Q: How can a small helical binder cover an oily patch with acidic residues on one side and basic residues on the other? The target is a flavodoxin domain-containing protein from Marinicauda algicola.

Target sequence: MMMEDRGIGPPWPIGGVPRDEQVRLTRLARSALTNPSRARRSVGASAGRRAAARFVAKEVRPMAKVLIVFASVEGQSERIAGLVSDHLVRSRHVPTVLNATSEAAARPNLHLYDGVIVVAPVHHQAHHPAIYRFANLHGERLTKMPSALISVSLHAASGEPEDEEEMRQYVDILAGETGWLPRAVHYAAGALKFTEFDFFKRWMARRLVKALDMEVDPKADIEFTDWPALYGFVDEFLKVHVGK

Starting binder: DDDDDDDRELEAFVNSLSDEEAERFKKRAKRILVILLKRRGYDVSILRRAMKEVRNPREWHPVLKEALEEIRQ

In silico complex, binder last:
Amino acid sequence: MMMEDRGIGPPWPIGGVPRDEQVRLTRLARSALTNPSRARRSVGASAGRRAAARFVAKEVRPMAKVLIVFASVEGQSERIAGLVSDHLVRSRHVPTVLNATSEAAARPNLHLYDGVIVVAPVHHQAHHPAIYRFANLHGERLTKMPSALISVSLHAASGEPEDEEEMRQYVDILAGETGWLPRAVHYAAGALKFTEFDFFKRWMARRLVKALDMEVDPKADIEFTDWPALYGFVDEFLKVHVGK
Amino acid sequence: DDDDDDDRELEAFVNSLSDEEAERFKKRAKRILVILLKRRGYDVSILRRAMKEVRNPREWHPVLKEALEEIRQ
Repeated sequence: MMMEDRGIGPPWPIGGVPRDEQVRLTRLARSALTNPSRARRSVGASAGRRAAARFVAKEVRPMAKVLIVFASVEGQSERIAGLVSDHLVRSRHVPTVLNATSEAAARPNLHLYDGVIVVAPVHHQAHHPAIYRFANLHGERLTKMPSALISVSLHAASGEPEDEEEMRQYVDILAGETGWLPRAVHYAAGALKFTEFDFFKRWMARRLVKALDMEVDPKADIEFTDWPALYGFVDEFLKVHVGK
Repeated sequence: DDDDDDDRELEAFVNSLSDEEAERFKKRAKRILVILLKRRGYDVSILRRAMKEVRNPREWHPVLKEALEEIRQ
């Protein structure tokens, strides 16, 4: 396949270009966004004498047209894409949701959009093949416009250094093979689906109850996604990279 | 006994895997348990050490069972 034979390599070195800066900024911005009292205190110091001017400035918020591209095996990334879409609507933006496996993904008409958010699950140590195909076809254009990646894997919830390294590596490989350099990357955990390895979930739940009196319902999905962090990432991406 | 049936089913599954597949499943099992234990405030260092010592990637489940018992203390 011609997409797999894009042996020219990535248009930029892995690990030393805007992508690393974007990932680092996303991590730093996440820390700053999770301390809302600090942001509120800086506003309160001058509220009395500038309230009218700042109130008028806040009323000017042009809407963004945002394409949300997802691929999904178990519905997790589709659910995340839908919730991001809902968040954008509540923020007075115009989302369009596109399944990367659909025929429309071959000609997504990217110039109609102010930004692109790609929601990509990790399965078998790599992002979904449809995301690779999409990024191979459109990576040059996606790199030249505001684009973001939401990488979905349970690694994001563990806090283990090995897992953090692995999820960075998956993104590096995607960027290197496709030439797409997103301006921002967020790592979302997703959920542990009840339909996945049913016997293992039963075994695990019984061991946890027996050893630790820890109740885990093996028939329920367990949500690990940090929704405030995900929505904060989307807002920051629009503000910083799209200008909205 | 439901415990014995679950152990047998898990053992049969892991024994059907290639070495590479078994290593991936072991890492996934560890990851899930680390997440769940940390959310409940447990120190996972015992689990982390025990899983590092597993030589055969198909033999992690009895090691994990013993690590959970030790964490309770």

A: It has to bury nonpolar side chains while finding partners for the charges around them. All structures and outcomes here come from computation, with no experimental test. Each candidate is compared with the incumbent, the best design so far.

Q: What do the binder replacements R28L, L33M and W60G do?

A: Predicted binding is essentially unchanged. In helix 2, Leu28 gives up arginine's salt bridge to target Glu196, while Met33 keeps leucine's contacts with target Met204 and Leu208. In helix 4, Gly60 loses tryptophan's contacts with target Phe200 and Trp203. These losses seem tolerable together, but the starting design remains the incumbent.

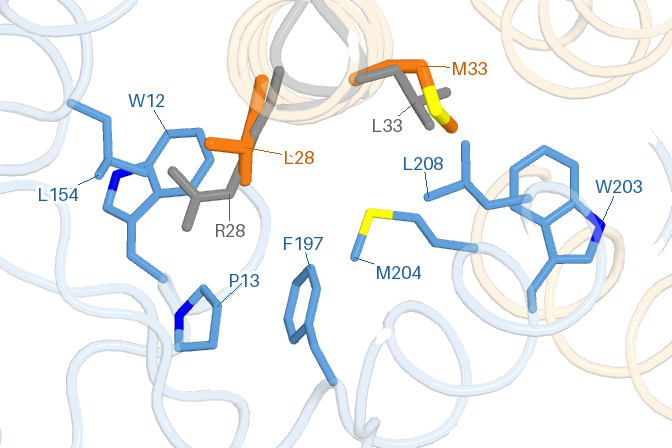
R28L and L33M near target Phe197, Met204 and Leu208, with old side chains gray, new ones orange and target residues blue. Only one of the repeated predictions is pictured each time, with dashes for its possible hydrogen bonds; the text follows the consensus of the predictions, so the two can differ.

Q: And E9K, A29L, L37A and R48Q?

A: The modelled interaction gets much weaker, and the pose shifts. Lys9 in helix 1 loses the salt bridge to target Arg202, and Leu29 loses alanine's contact with target Phe200. Gln48 in helix 3 reaches target Glu160 by a hydrogen bond instead of a salt bridge. Charge reversal or crowding could be responsible.

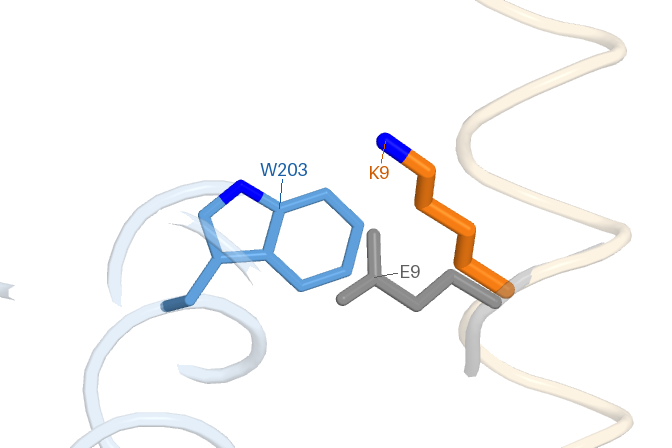
E9K with target Trp203, the old binder overlaid on the new pose.

Q: What about R31N, L36I and V44N?

A: This candidate underperforms badly in silico and cannot be placed reliably. The incumbent's Arg31, in helix 2, hydrogen-bonds to target His155 and pairs with Asp163 and Glu166. Short, neutral asparagine is unlikely to replace that network, though the other replacements may contribute.

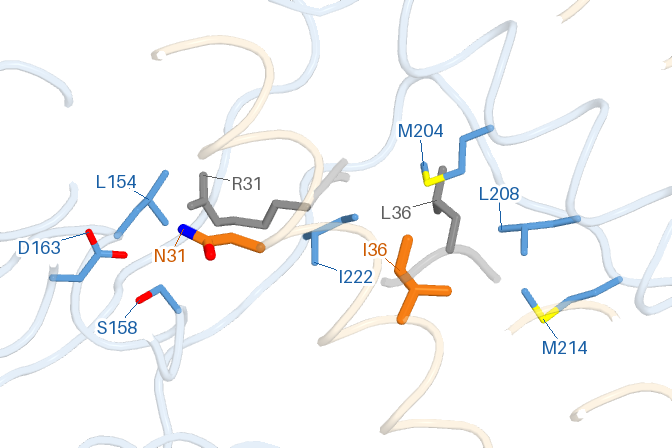
R31N and L36I with target Leu154, Asp163 and Met204.

Q: R28M, R31E, V34E and R40S?

A: Predicted binding is sharply reduced. Glu31 still hydrogen-bonds to target His155, but puts a negative charge beside Asp163, which probably repels it. Met28 loses the salt bridge to target Glu196, and Glu34 loses valine's contact with target Glu160.

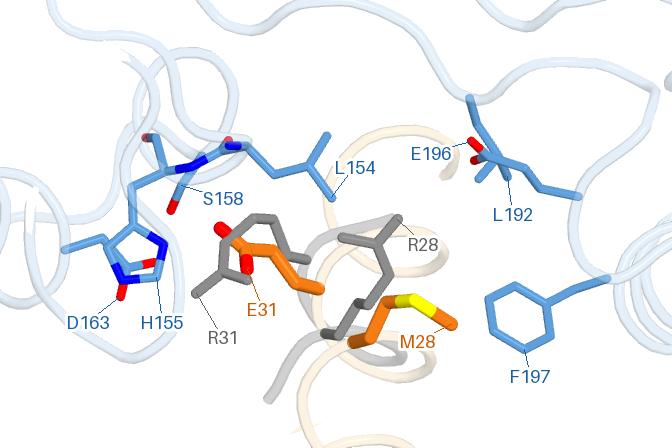
R31E and R28M with target His155, Asp163 and Glu196.

Q: How do E9W, R31Q and I35L fare?

A: The modelled interaction gets weaker. Gln31 hydrogen-bonds to target His155 and Asp163 but cannot form salt bridges, and Trp9 loses the one to target Arg202. Leu35 preserves isoleucine's contacts, so the lost charge pairs are likelier causes.

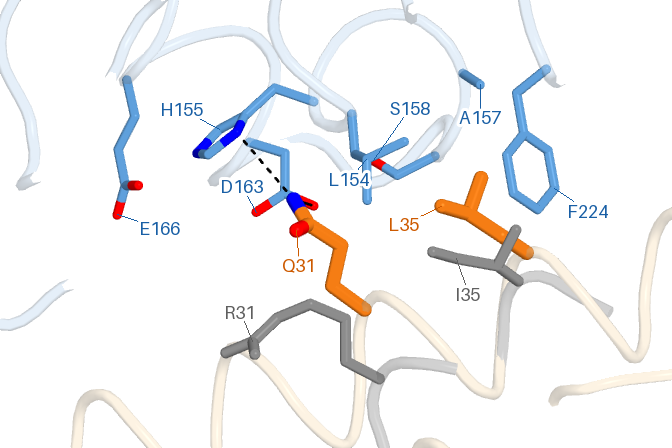
R31Q and I35L with target His155, Asp163 and Phe224.

Q: What follows from R31K, L33K, I35F and Y42H?

A: Predicted binding is greatly reduced, with no trustworthy pose. Lys31 keeps the charge but lacks arginine's broad hydrogen-bonding head. Lys33 puts charge where leucine meets target Met204 and Leu208, and Phe35 adds bulk. Any of these could matter.

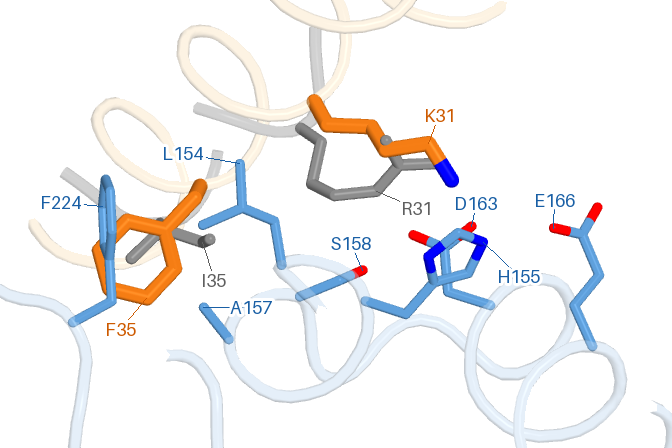
R31K and I35F with target His155, Asp163 and Phe224.

Q: And D6N, F13M, F25A and I71L?

A: The candidate roughly matches the incumbent in silico, which stays. Asn6 in helix 1 loses salt bridges to target Arg202 and Arg206, while Met13 and Ala25 give up aromatic contacts, including those with target Phe197. Binder Arg28 switches from target Glu196 to Asp198 and meets Phe200, perhaps compensating.

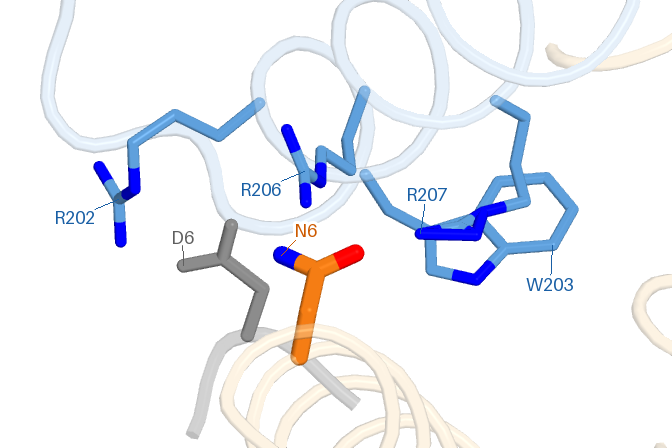
D6N with target Arg202, Trp203 and Arg206.

Q: What of E9D, L33F, I35W and L68K?

A: The modelled interaction gets far weaker, and placement is uncertain. The incumbent's Ile35, in helix 2, nestles against target Leu154, Ala157, Ser158 and Phe224, where tryptophan may not fit. Phe33 also adds bulk, and Lys68 brings charge to a position beside target Arg207.

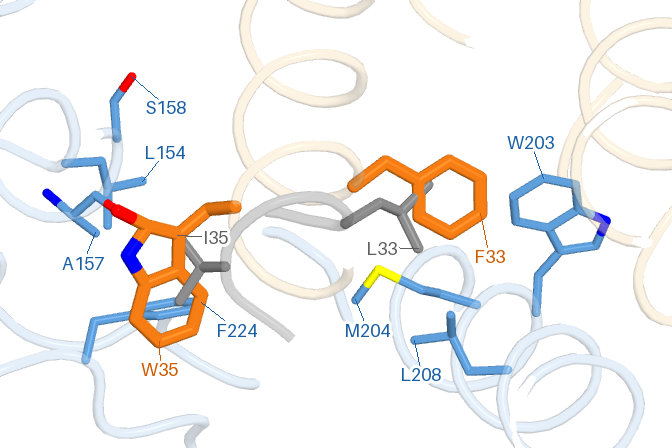
I35W and L33F with target Ala157, Met204 and Phe224.

Q: I32R, R40N and Y42F?

A: These underperform in silico. Arg32 in helix 2 trades isoleucine's contact with target Met204 for Leu154, placing a probably unwelcome charge among nonpolar residues. Asn40 loses a hydrogen bond to the target's Glu215 backbone, while Phe42, in a loop, keeps tyrosine's contacts.

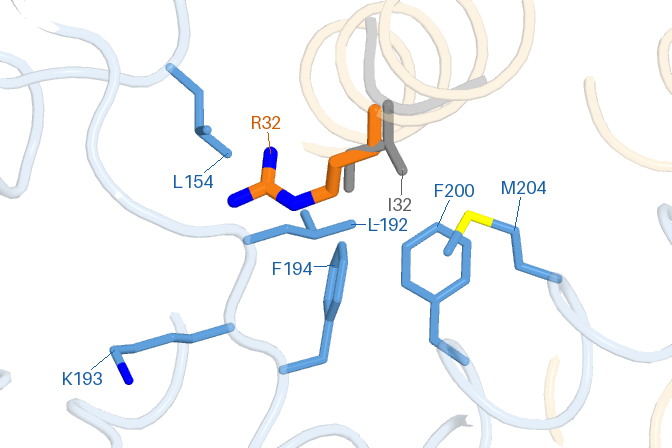
I32R with target Leu154, Leu192 and Met204.

Q: What happens with D7E, I35L and R48K?

A: Predicted binding is about the same, so the incumbent stands. Leu35 touches the same target residues as isoleucine, and Lys48 keeps the salt bridge to target Glu160. Glu7 loses a hydrogen bond to target Trp203 and a salt bridge to Arg207, apparently at little cost.

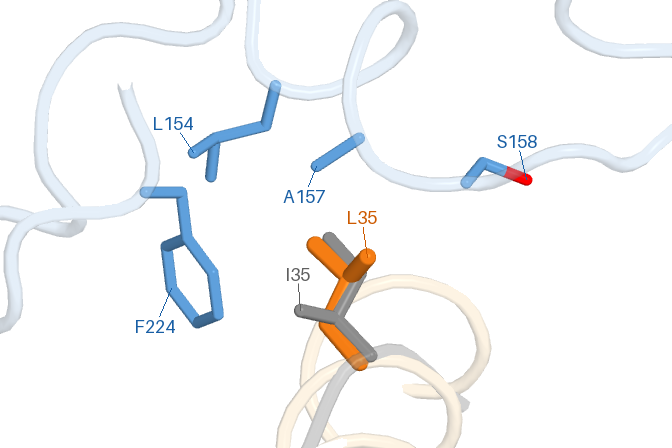
I35L with target Leu154, Ala157, Ser158 and Phe224.

Q: And D3Y, R31T and L37A?

A: A large reduction in predicted binding follows. Thr31 retains only the contact with target Leu154, losing arginine's polar network. Tyr3 also forfeits salt bridges to target Arg207 and Lys210, so the cost may be shared.

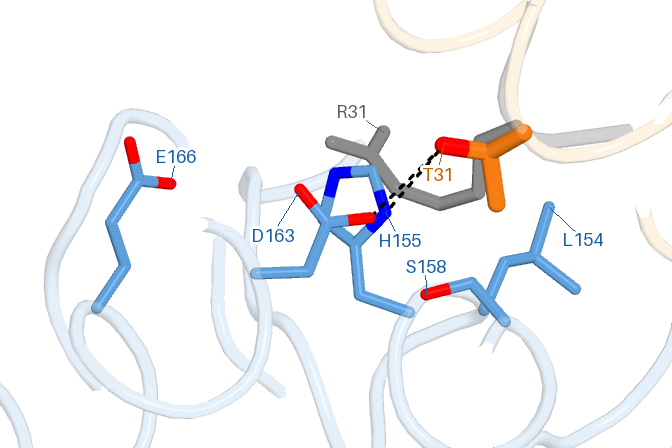
R31T with target Leu154, His155, Asp163 and Glu166.

Q: How about D7E, R28I, R31N and L37F?

A: The candidate underperforms heavily in silico. Asn31 touches only target Ser158, and Ile28 loses the salt bridge to target Glu196. Binder Lys30 now pairs with target Asp163, but apparently cannot make up for the missing arginines.

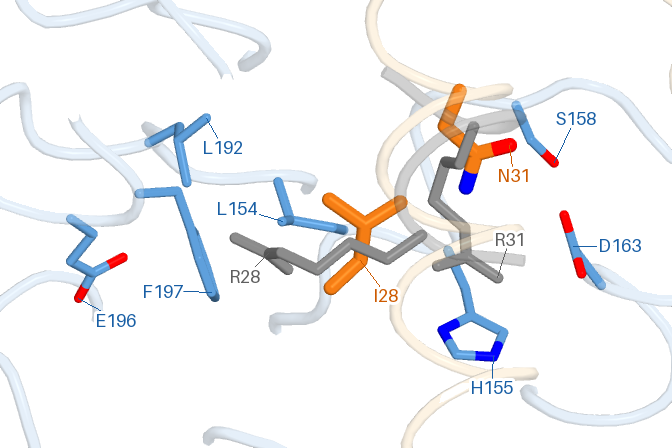
R31N and R28I with target Ser158, Asp163 and Glu196.

Q: R31Q, H61F and K65Y?

A: Predicted binding is reduced. In helix 4, Phe61 keeps histidine's contact with target Trp203, and Tyr65 removes a positive charge beside target Arg207. Gln31 again offers hydrogen bonds without salt bridges, suggesting it only partly replaces arginine.

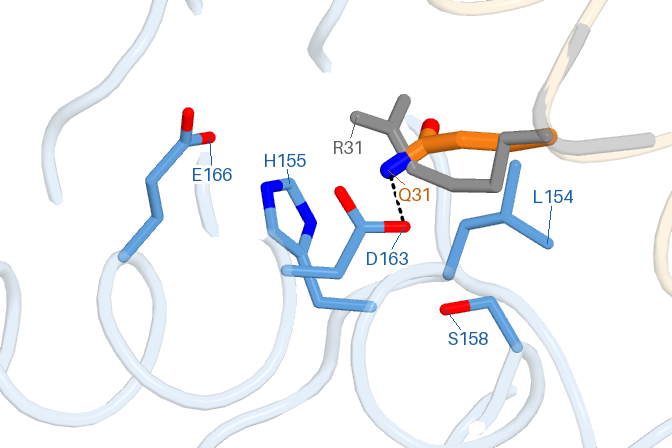
R31Q with target His155, Asp163 and Glu166.

Q: What do A29I, I35Y and L64F do?

A: The modelled interaction gets weaker. Tyr35 gains a hydrogen bond to the target's Glu223 backbone but leaves Leu154 and Ser158. Ile29 and Phe64 still meet target Phe200 and Trp203, respectively. All three are larger than before, so crowding is plausible.

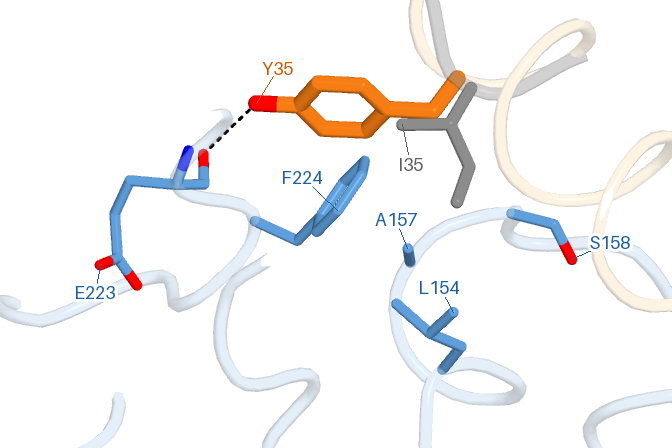
I35Y with target Ala157, Glu223 and Phe224.

Q: And E9R, K27F, I35L and L68E?

A: Predicted binding is drastically reduced, and no dependable pose emerges. Leu35 is tolerated in an earlier candidate, so suspicion falls elsewhere. Arg9 reverses the charge that paired with target Arg202, Phe27 cannot keep lysine's salt bridges to target Glu162 and Glu166, and Glu68 replaces an oily contact with target Leu208.

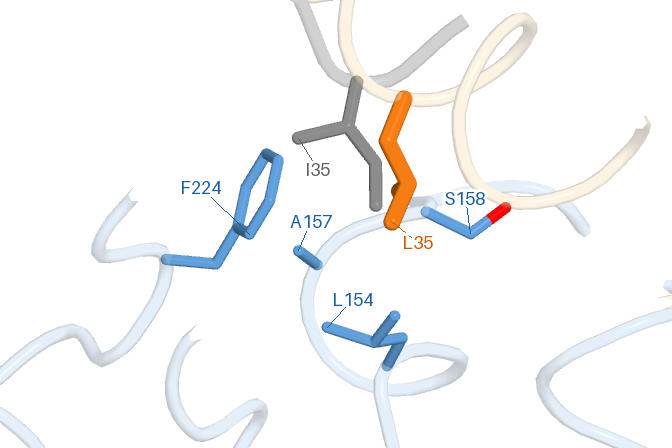
I35L with target Leu154, Ala157 and Phe224.

Q: What about S16T, R24E, F25Y and A50S?

A: This candidate outperforms the incumbent in silico and replaces it. In helix 2, Tyr25 keeps phenylalanine's contacts with target Phe197 and Phe200 and adds a hydrogen bond to the Phe200 backbone. Binder Ala29 and Ile32 gain contacts with that aromatic patch. Glu24 only grazes target His124 and Gln125, while Thr16 and Ser50 make no lasting contact. The hydroxyl is a plausible cause, but is not isolated.

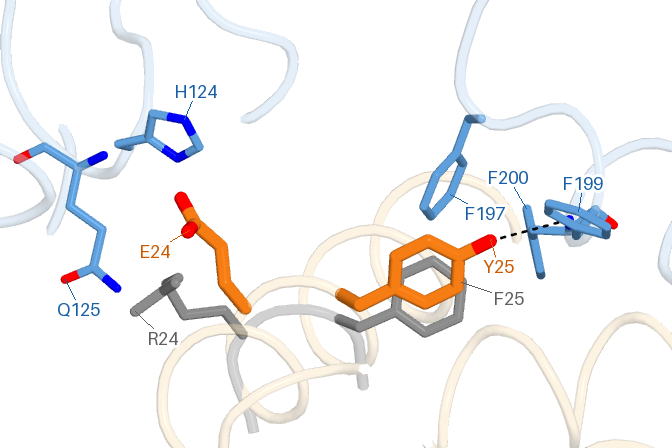
F25Y and R24E with target His124, Gln125, Phe197 and Phe200.

Q: And D5E, D6V and R40D?

A: The modelled interaction gets stronger, and these replacements carry forward too. Val6 exchanges salt bridges to target Arg202 and Arg206 for nonpolar contact with Trp203. Asp40 touches target Met214 as arginine did, and Glu5 has no stable partner. Covering the tryptophan may help, but the contacts do not settle the cause.

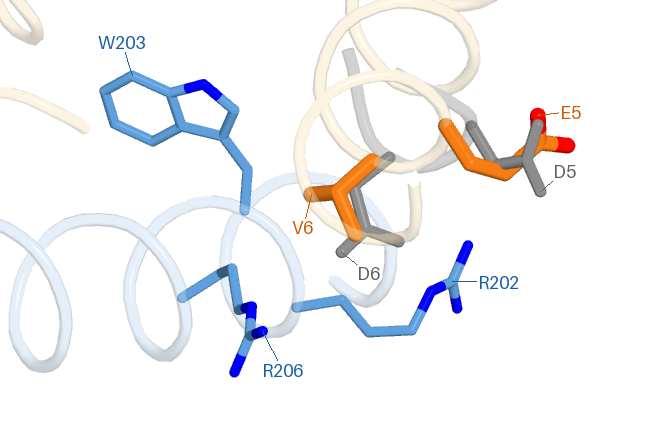
D6V and D5E with target Arg202, Trp203 and Arg206.

Q: Which design is best overall?

A: The one combining D5E, D6V, S16T, R24E, F25Y, R40D and A50S. Its predicted binding is greatly improved over the start, with a confidently modelled interface.

Final binder: DDDDEVDRELEAFVNTLSDEEAEEYKKRAKRILVILLKRDGYDVSILRRSMKEVRNPREWHPVLKEALEEIRQ

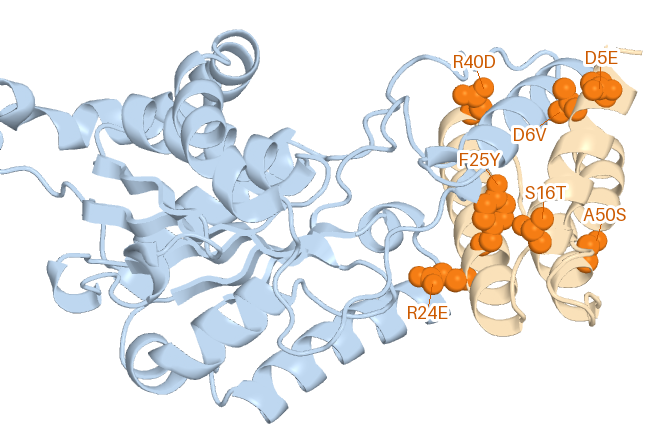
The final complex, with the target pale blue, the binder pale orange and side chains that differ from the start as orange spheres.

Q: What does this target want from a binder?

A: The predictions favor an interface centred on helix 2, with Arg31 facing target His155, Asp163 and Glu166. Every candidate replacing it underperforms, although always with other replacements present. They favor aliphatic side chains at binder positions 32, 33, 36 and 68 against the oily patch around target Met204 and Leu208, isoleucine or leucine at 35, and a small residue at 29. The best design also has Tyr25 against target Phe200, Val6 against Trp203, and Glu9 paired with Arg202.

They disfavor aromatic bulk at binder position 35, charge in the nonpolar core, and like charges facing target Asp163 or Arg202. Salt bridges from binder positions 6 and 7 appear dispensable.